# Nanobody variants against a phage gp6-like head-tail connector protein

The target was a phage gp6-like head-tail connector protein: MMKEEVILELLKLQLGISTSIRDKILKSKIKSSISELKNVQGLKLNPERSDHVDFVVDYAAYRYKSGDVENMPRHLQWRLHNLIMGGAQ

The starting nanobody, numbered sequentially along its chain, was: QVQLQESGGGLVQAGGSLRLSCAASGRTSSIKGMAWFRQTPGKEREFVAAIRWGDGTTLYADSVKGRLTISRGNAKNTVSLQMNVLKPDDTAVYYCAALVEPGGRSSYYWGQGTQVTVSS

A model of the two together, with the target as the first chain:
């Protein structure tokens, strides 16, 4: 569904990670982020929507940097709300 | 609103070289990095190489290390992929991608691709 291998490399580019040493933990953050968005937040993720892919990468990056703190920051909460409601046009 | 245009693809014999280029246009001031991906029919798109603008960090797929080199091009907001010792397995459409981060929000833009064909 979501193309996790592409998302991984976009995430690494965003984070400035140049090695594969962190791939396992990064994949774990990607998978858990996708699962939360689908199953807890109710976002119908579409792999062909660039704003969905962009959000998954930004959220996984946040979770990686924050060490799995569960409090989503307000700007991500607002983006997520807009994506669920059909999005900013 | 960034448009990407790849160039430099073509037909080359195994062992040969090609240099791909990608130029970004539009609202390019917030580009943070650029990357190359490739895709063959029936397979998923595969990462090749990336470079970040800020710190110059490069990242390569294991399958291309030592043969392909990503670098910033001579013109602003361009990236090049020098491809040496090409193998038939390198045959693919090569796509350029750009990371754009205005105000801390990441967006990824993609080019239309350029065909590379390596004959045995």
């Amino acid at each position: 569904m979501m193309k996790e291998e592409v998302i991984l490399e976009l995430l690494k580019l965003q984070l400035g990670i140049s090695t594969s040493i962190r791939d396992k933990i990064l994949k774990s953050k990607i998978k858990s982020s996708i699962s939360e968005l689908k199953n807890v937040q109710g976002l119908k993720l579409n792999p062909e929507r660039s704003d969905h892919v962009d959000f998954v990468v930004d959220y996984a990056a946040y979770r990686y940097k924050s060490g799995d703190v569960e409090n989503m920051p307000r700007h991500l909460q607002w983006r997520l709300h807009n994506l669920i409601m059909g999005g900013a046009q | 609103q960034v448009q990407l245009q790849e160039s430099g693809g073509g037909l080359v014999q195994a062992g040969g070289s090609l240099r791909l280029s990608c130029a970004a246009s539009g609202r390019t001031s917030s580009i943070k990095g650029m990357a190359w991906f490739r895709q063959t029919p029936g397979k998923e798109r595969e990462f090749v190489a990336a470079i970040r603008w800020g710190d110059g960090t490069t990242l390569y797929a294991d399958s291309v290390k030592g043969r392909l080199t990503i670098s910033r091009g001579n013109a602003k907001n361009t990236v090049s992929l020098q491809m040496n010792v090409l193998k038939p397995d390198d045959t693919a459409v090569y796509y350029c991608a750009a990371l754009v981060e205005p105000g801390g929000r990441s967006s990824y833009y993609w080019g239309q691709g350029t065909q590379v064909t390596v004959s045995s």

All structures and changes in binding described here came from prediction, not experiment.

## The CDR loops around target residues 10 to 18

The first variant combined G33I in CDR1 with E101K in CDR3, and the modelled interaction became much weaker. The binder's Gly33 had grazed target Leu13, and its Glu101 target Gln14. The variant could not be placed reliably, and either the added bulk or the reversed charge might have been responsible.

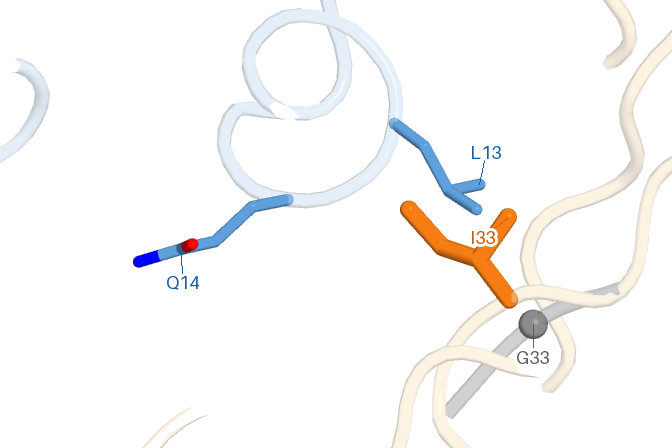
G33I near target Leu13 and Gln14, laid onto the parent's pose, with the old side chain gray, the new one orange and target residues blue. Each close-up shows one of several predicted models, with close polar atoms joined by dashes; the text counts only contacts that most of the models share.

L59F in CDR2 left the modelled interaction essentially unchanged. Leucine had rested against target Lys12 and Ser18, and the ring also reached Leu13, Gly16 and Ile17. That gain was perhaps cancelled, as binder Thr57 left target Ser18 and binder Tyr108 lost its hydrogen bond to target Gln14. The starting design remained the parent sequence.

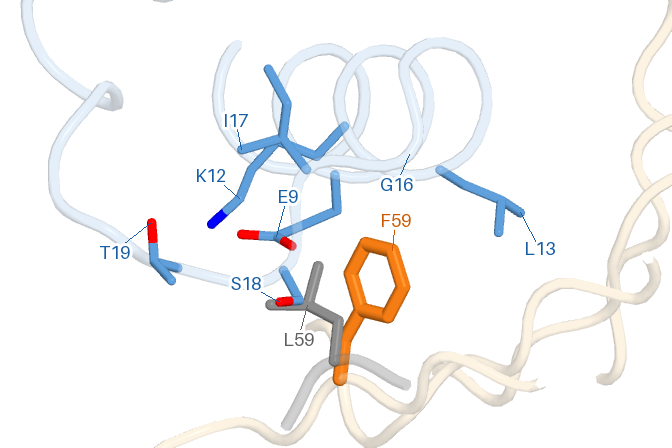
L59F among target Lys12, Leu13, Gly16, Ile17 and Ser18.

With Y108I in CDR3, the modelled interaction weakened. The tyrosine had lain against target Leu10 and Val57, hydrogen-bonding to Gln14 and the Leu10 backbone. Isoleucine gave no dependable pose, possibly because a short, branched side chain could not cover this hydrophobic patch as a ring did.

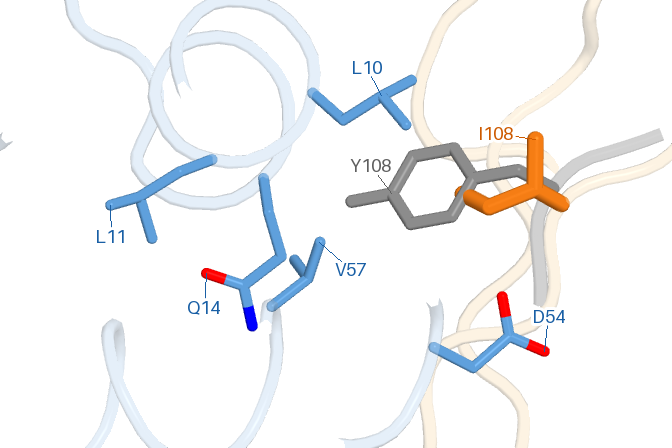
Y108I beside target Leu10, Gln14 and Val57.

E101Q strengthened the modelled interaction and entered the parent sequence. Glutamine only brushed target Gln14, as glutamate had, so the contacts offered no explanation. Shedding a charge while keeping a polar side chain of similar shape may have suited the edge of the interface.

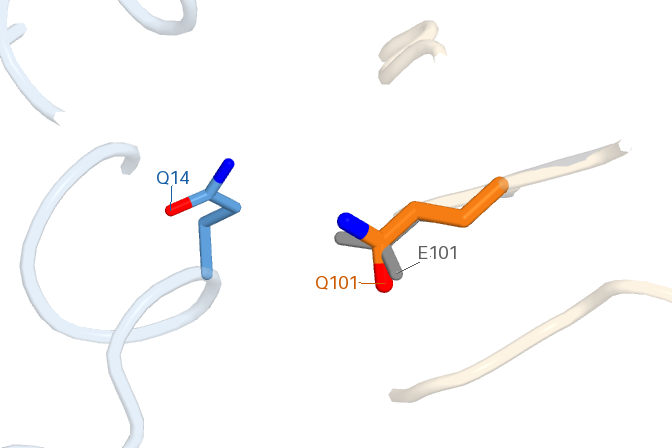
E101Q next to target Gln14.

Pairing D55G in CDR2 with Q101L made the modelled interaction far weaker. Binder Asp55 had made no lasting contact, and Gln101 only its glancing one with target Gln14. The variant had no trustworthy placement, and a looser loop could not be separated from lost polarity as the cause.

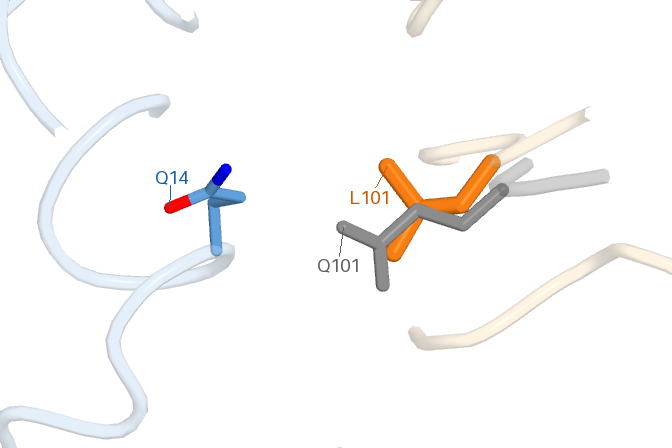
Q101L near target Gln14, with the variant laid onto the parent's pose.

The modelled interaction weakened sharply with R52S. This CDR2 arginine had hydrogen-bonded to the backbone of target Leu13 and Gln14 and leaned on Gly16, where a helix gives way to a loop. Serine was probably too short to reach, and no reliable pose emerged.

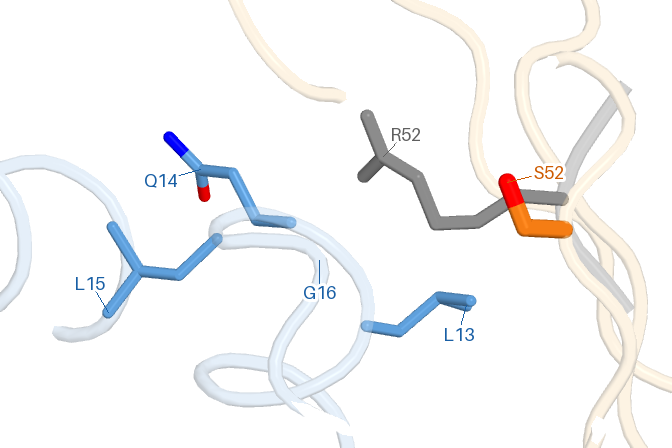
R52S facing target Leu13, Gln14 and Gly16.

Q101W also gave a much weaker modelled interaction. The glutamine had only skimmed target Gln14, yet tryptophan left the binding mode uncertain. A bulky, largely nonpolar ring may have been hard to accommodate there.

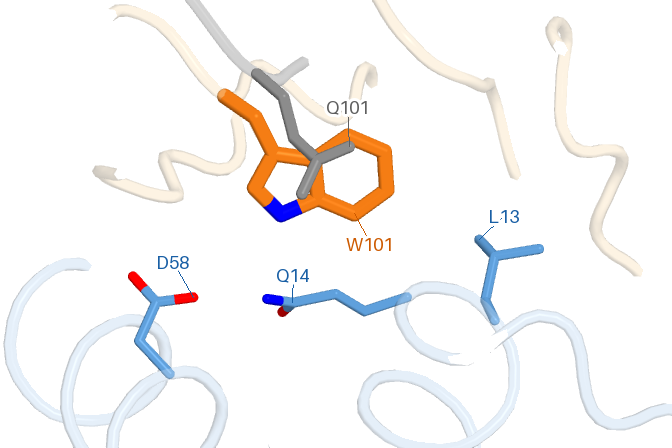
Q101W near target Leu13, Gln14 and Asp58.

After R52Y, the modelled interaction was far weaker, with no convincing pose. Tyrosine had more reach than serine, but its rigid, neutral ring was presumably a poor substitute for a flexible, charged arginine against target Leu13, Gln14 and Gly16.

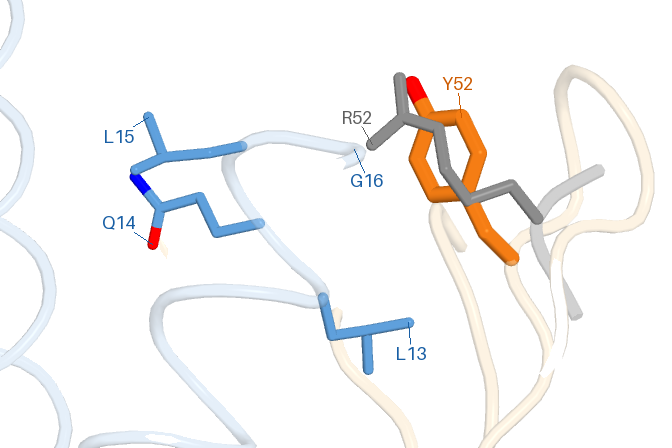
R52Y opposite target Leu13, Gln14 and Gly16.

R52T together with L99Y in CDR3 greatly weakened the modelled interaction. The swaps removed both the arginine's backbone hydrogen bonds and the leucine's fit against target Leu13 and Gln14, and the complex could not be confidently modelled. Losing Arg52 had been enough before, so this said little about Tyr99.

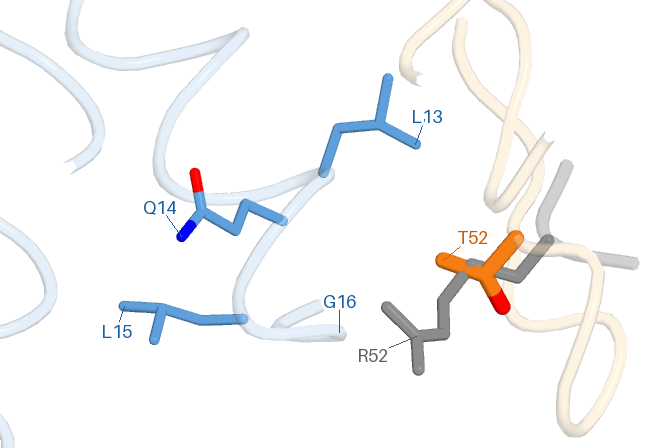
R52T beside target Leu13, Gln14 and Gly16.

A much weaker modelled interaction followed Y108R. In the current parent, Tyr108 covered target Leu10 and Val57, hydrogen-bonded to the Leu10 backbone, and bonded to Asp54 through its own backbone. Arginine yielded no reliable pose, plausibly because it put a charge on a hydrophobic surface.

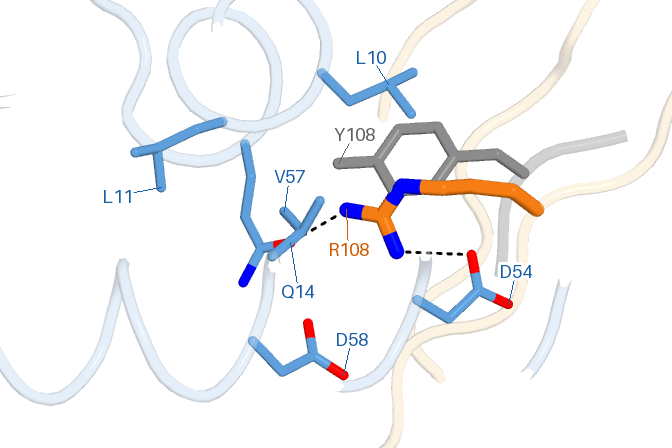
Y108R among target Leu10, Asp54 and Val57.

Combining I51P in CDR2 with L99R left the modelled interaction far weaker and the pose unresolved. Binder Ile51 had just grazed target Leu13, while Leu99 sat against Leu13 and Gln14. Proline might have distorted the strand leading to Arg52, or arginine spoiled a nonpolar contact.

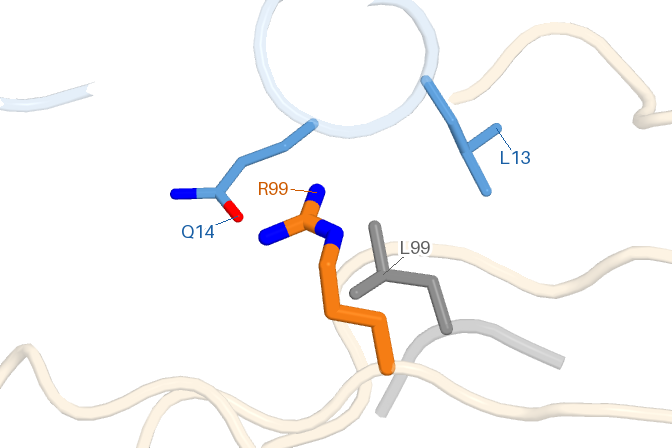
L99R facing target Leu13 and Gln14.

## CDR3 and the flanks of the site

G104L made the modelled interaction stronger and was carried forward alongside E101Q. The glycine had no consistent contact, whereas leucine settled against target His75. Its side chain probably helped by covering more surface on that helix.

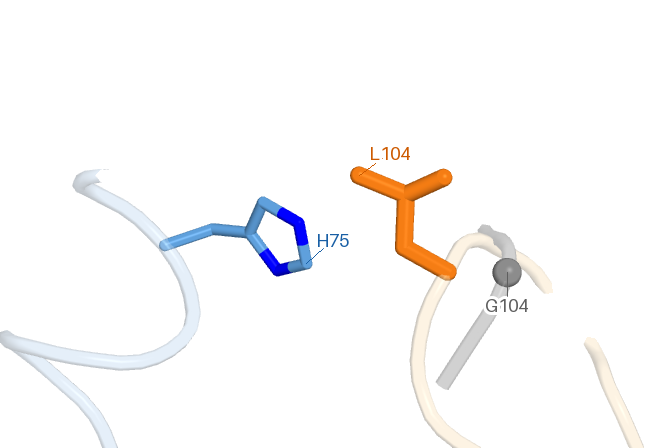
G104L against target His75.

Q101L, now on its own, weakened the modelled interaction greatly, and the pose became unreliable. This swap was therefore damaging without D55G. The faint contact with target Gln14 hardly explained so large an effect, though leucine and tryptophan together suggested that the position disfavored hydrophobic side chains.

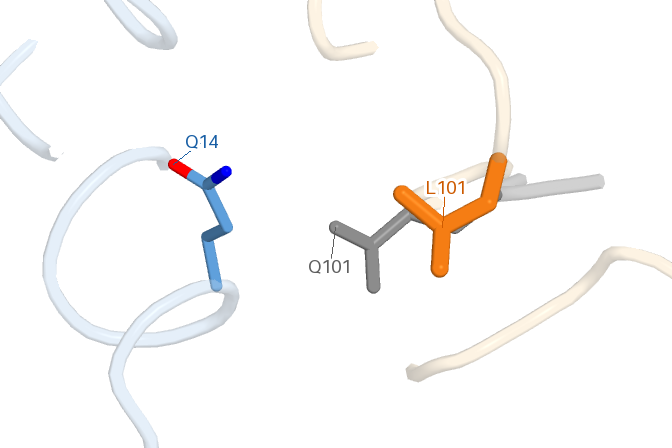
Q101L alone near target Gln14, with the variant laid onto the parent's pose.

Repeating L59F in this parent sequence made the modelled interaction much weaker. Phenylalanine now met target Gln14 instead of Lys12 and Ser18, and binder Thr57 again lost target Ser18. The binder had apparently shifted, so a swap that was neutral earlier did not transfer to a background containing Gln101 and Leu104.

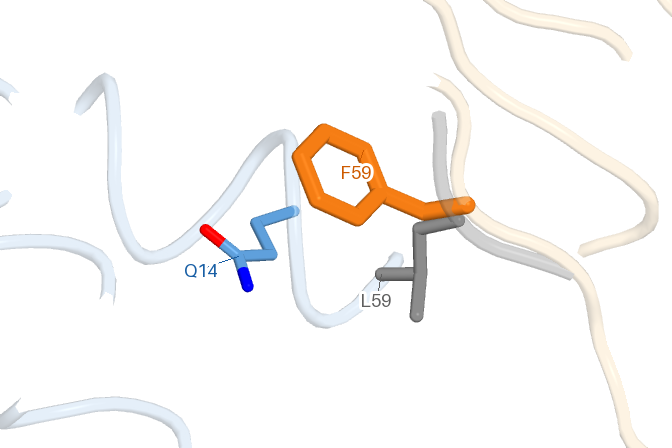
L59F near target Gln14, with the parent laid onto the new pose.

P102E made no appreciable difference to the modelled interaction and was not kept. Neither proline nor glutamate held a contact with the target, which probably explained why this CDR3 position tolerated the swap.

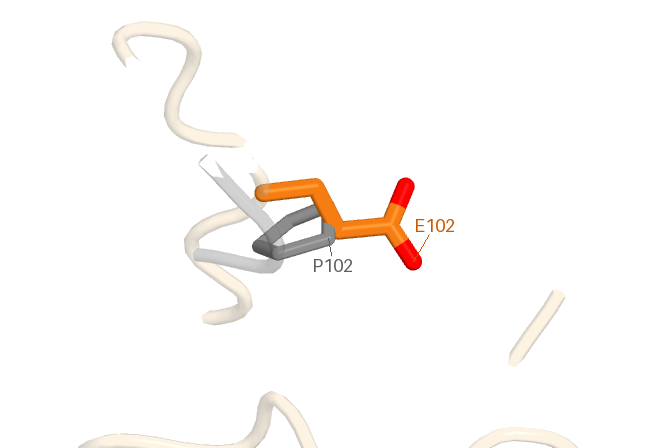
P102E, with no target residue close enough to be drawn.

The modelled interaction grew stronger with Y108F, which joined the parent sequence. Phenylalanine kept the contacts with target Leu10 and Val57 and the backbone hydrogen bond to Asp54, giving up the bond to the Leu10 backbone. Given the isoleucine and arginine results, the ring seemed to be what mattered, while the hydroxyl may not have repaid the cost of burying it.

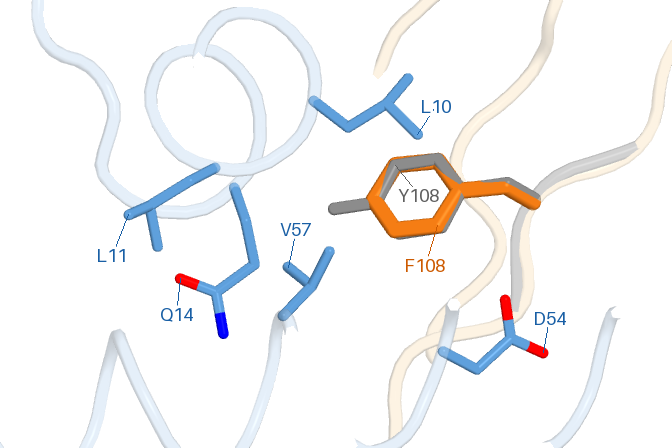
Y108F beside target Leu10, Asp54 and Val57.

## CDR2 and its neighbors

I51R with R52P weakened the modelled interaction. Binder Arg51 lost the isoleucine's light touch on target Leu13. Pro52 rested on Leu13, but lacked the arginine's backbone hydrogen bonds and its contact with Gly16. Those losses were a plausible cause, although the swaps were not tested separately.

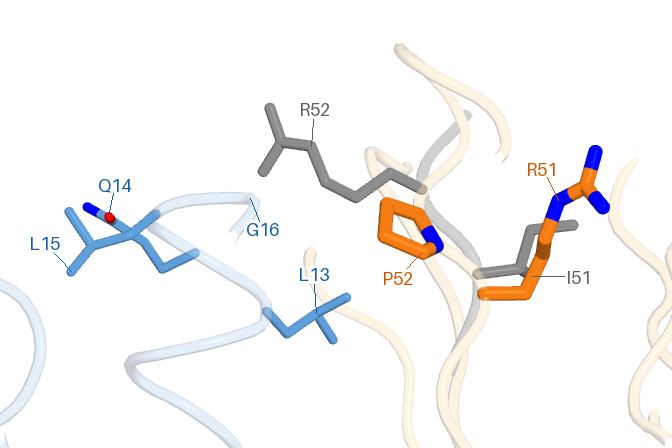
R52P and I51R near target Leu13, Gln14 and Gly16.

L59R with S107H in CDR3 strengthened the modelled interaction, and both were kept. Arg59 preserved the contacts with target Lys12 and Ser18 and added a salt bridge and a hydrogen bond to Glu9, the latter to its backbone, despite lying near the like-charged Lys12. His107 only brushed target Asp54, as serine had, while binder Phe108 now lay against Asp54 too. Binder Arg52 lost its hydrogen bonds to the target backbone, suggesting that they were not its only value. The salt bridge was an attractive explanation for the gain, but neither swap was isolated.

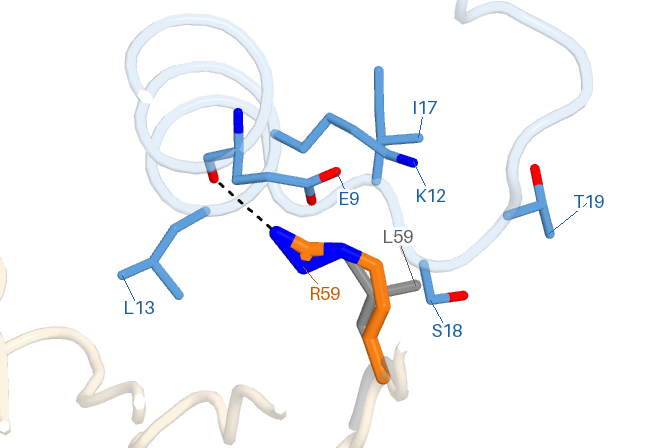
L59R among target Glu9, Lys12 and Ser18.

## The whole interface

The best design carried L59R, E101Q, G104L, S107H and Y108F. Its modelled interaction was far stronger than the starting design's, and its interface was confidently predicted.

Its sequence was: QVQLQESGGGLVQAGGSLRLSCAASGRTSSIKGMAWFRQTPGKEREFVAAIRWGDGTTRYADSVKGRLTISRGNAKNTVSLQMNVLKPDDTAVYYCAALVQPGLRSHFYWGQGTQVTVSS

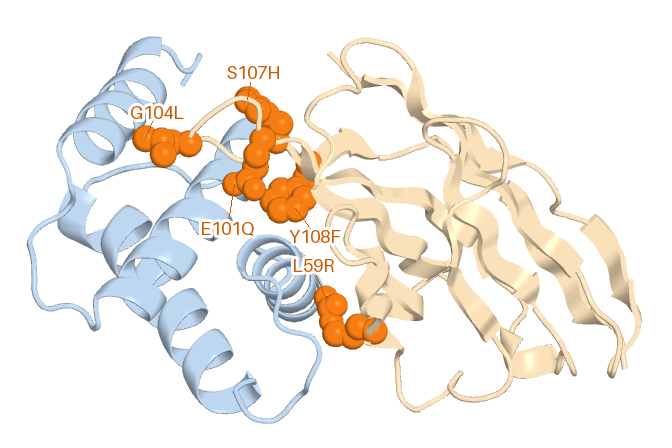
The final complex, with the target pale blue, the binder pale orange and side chains that differ from the start as orange spheres.

The predictions favored hydrophobic cover for target Val6, Leu10 and Val57, supplied by the binder's framework Phe37 and Trp110 and an aromatic ring at 108, best as phenylalanine. Binder Leu99 covered target Leu13 and Gln14, and leucine at 104 extended the interface to His75. Binder Phe47 lay against target Glu9, and Ser106 hydrogen-bonded to target Asp58. Apart from 104 and 108, these positions were never varied alone.

On the polar side, the predictions favored arginine at binder position 52 beside target Gly16, and neutral glutamine at 101. Arginine at 59, paired with target Glu9, was favored in combination with His107. They argued against replacing Arg52, putting leucine or tryptophan at 101, removing the ring at 108, or relying on phenylalanine at 59, whose wider contacts never strengthened the modelled interaction.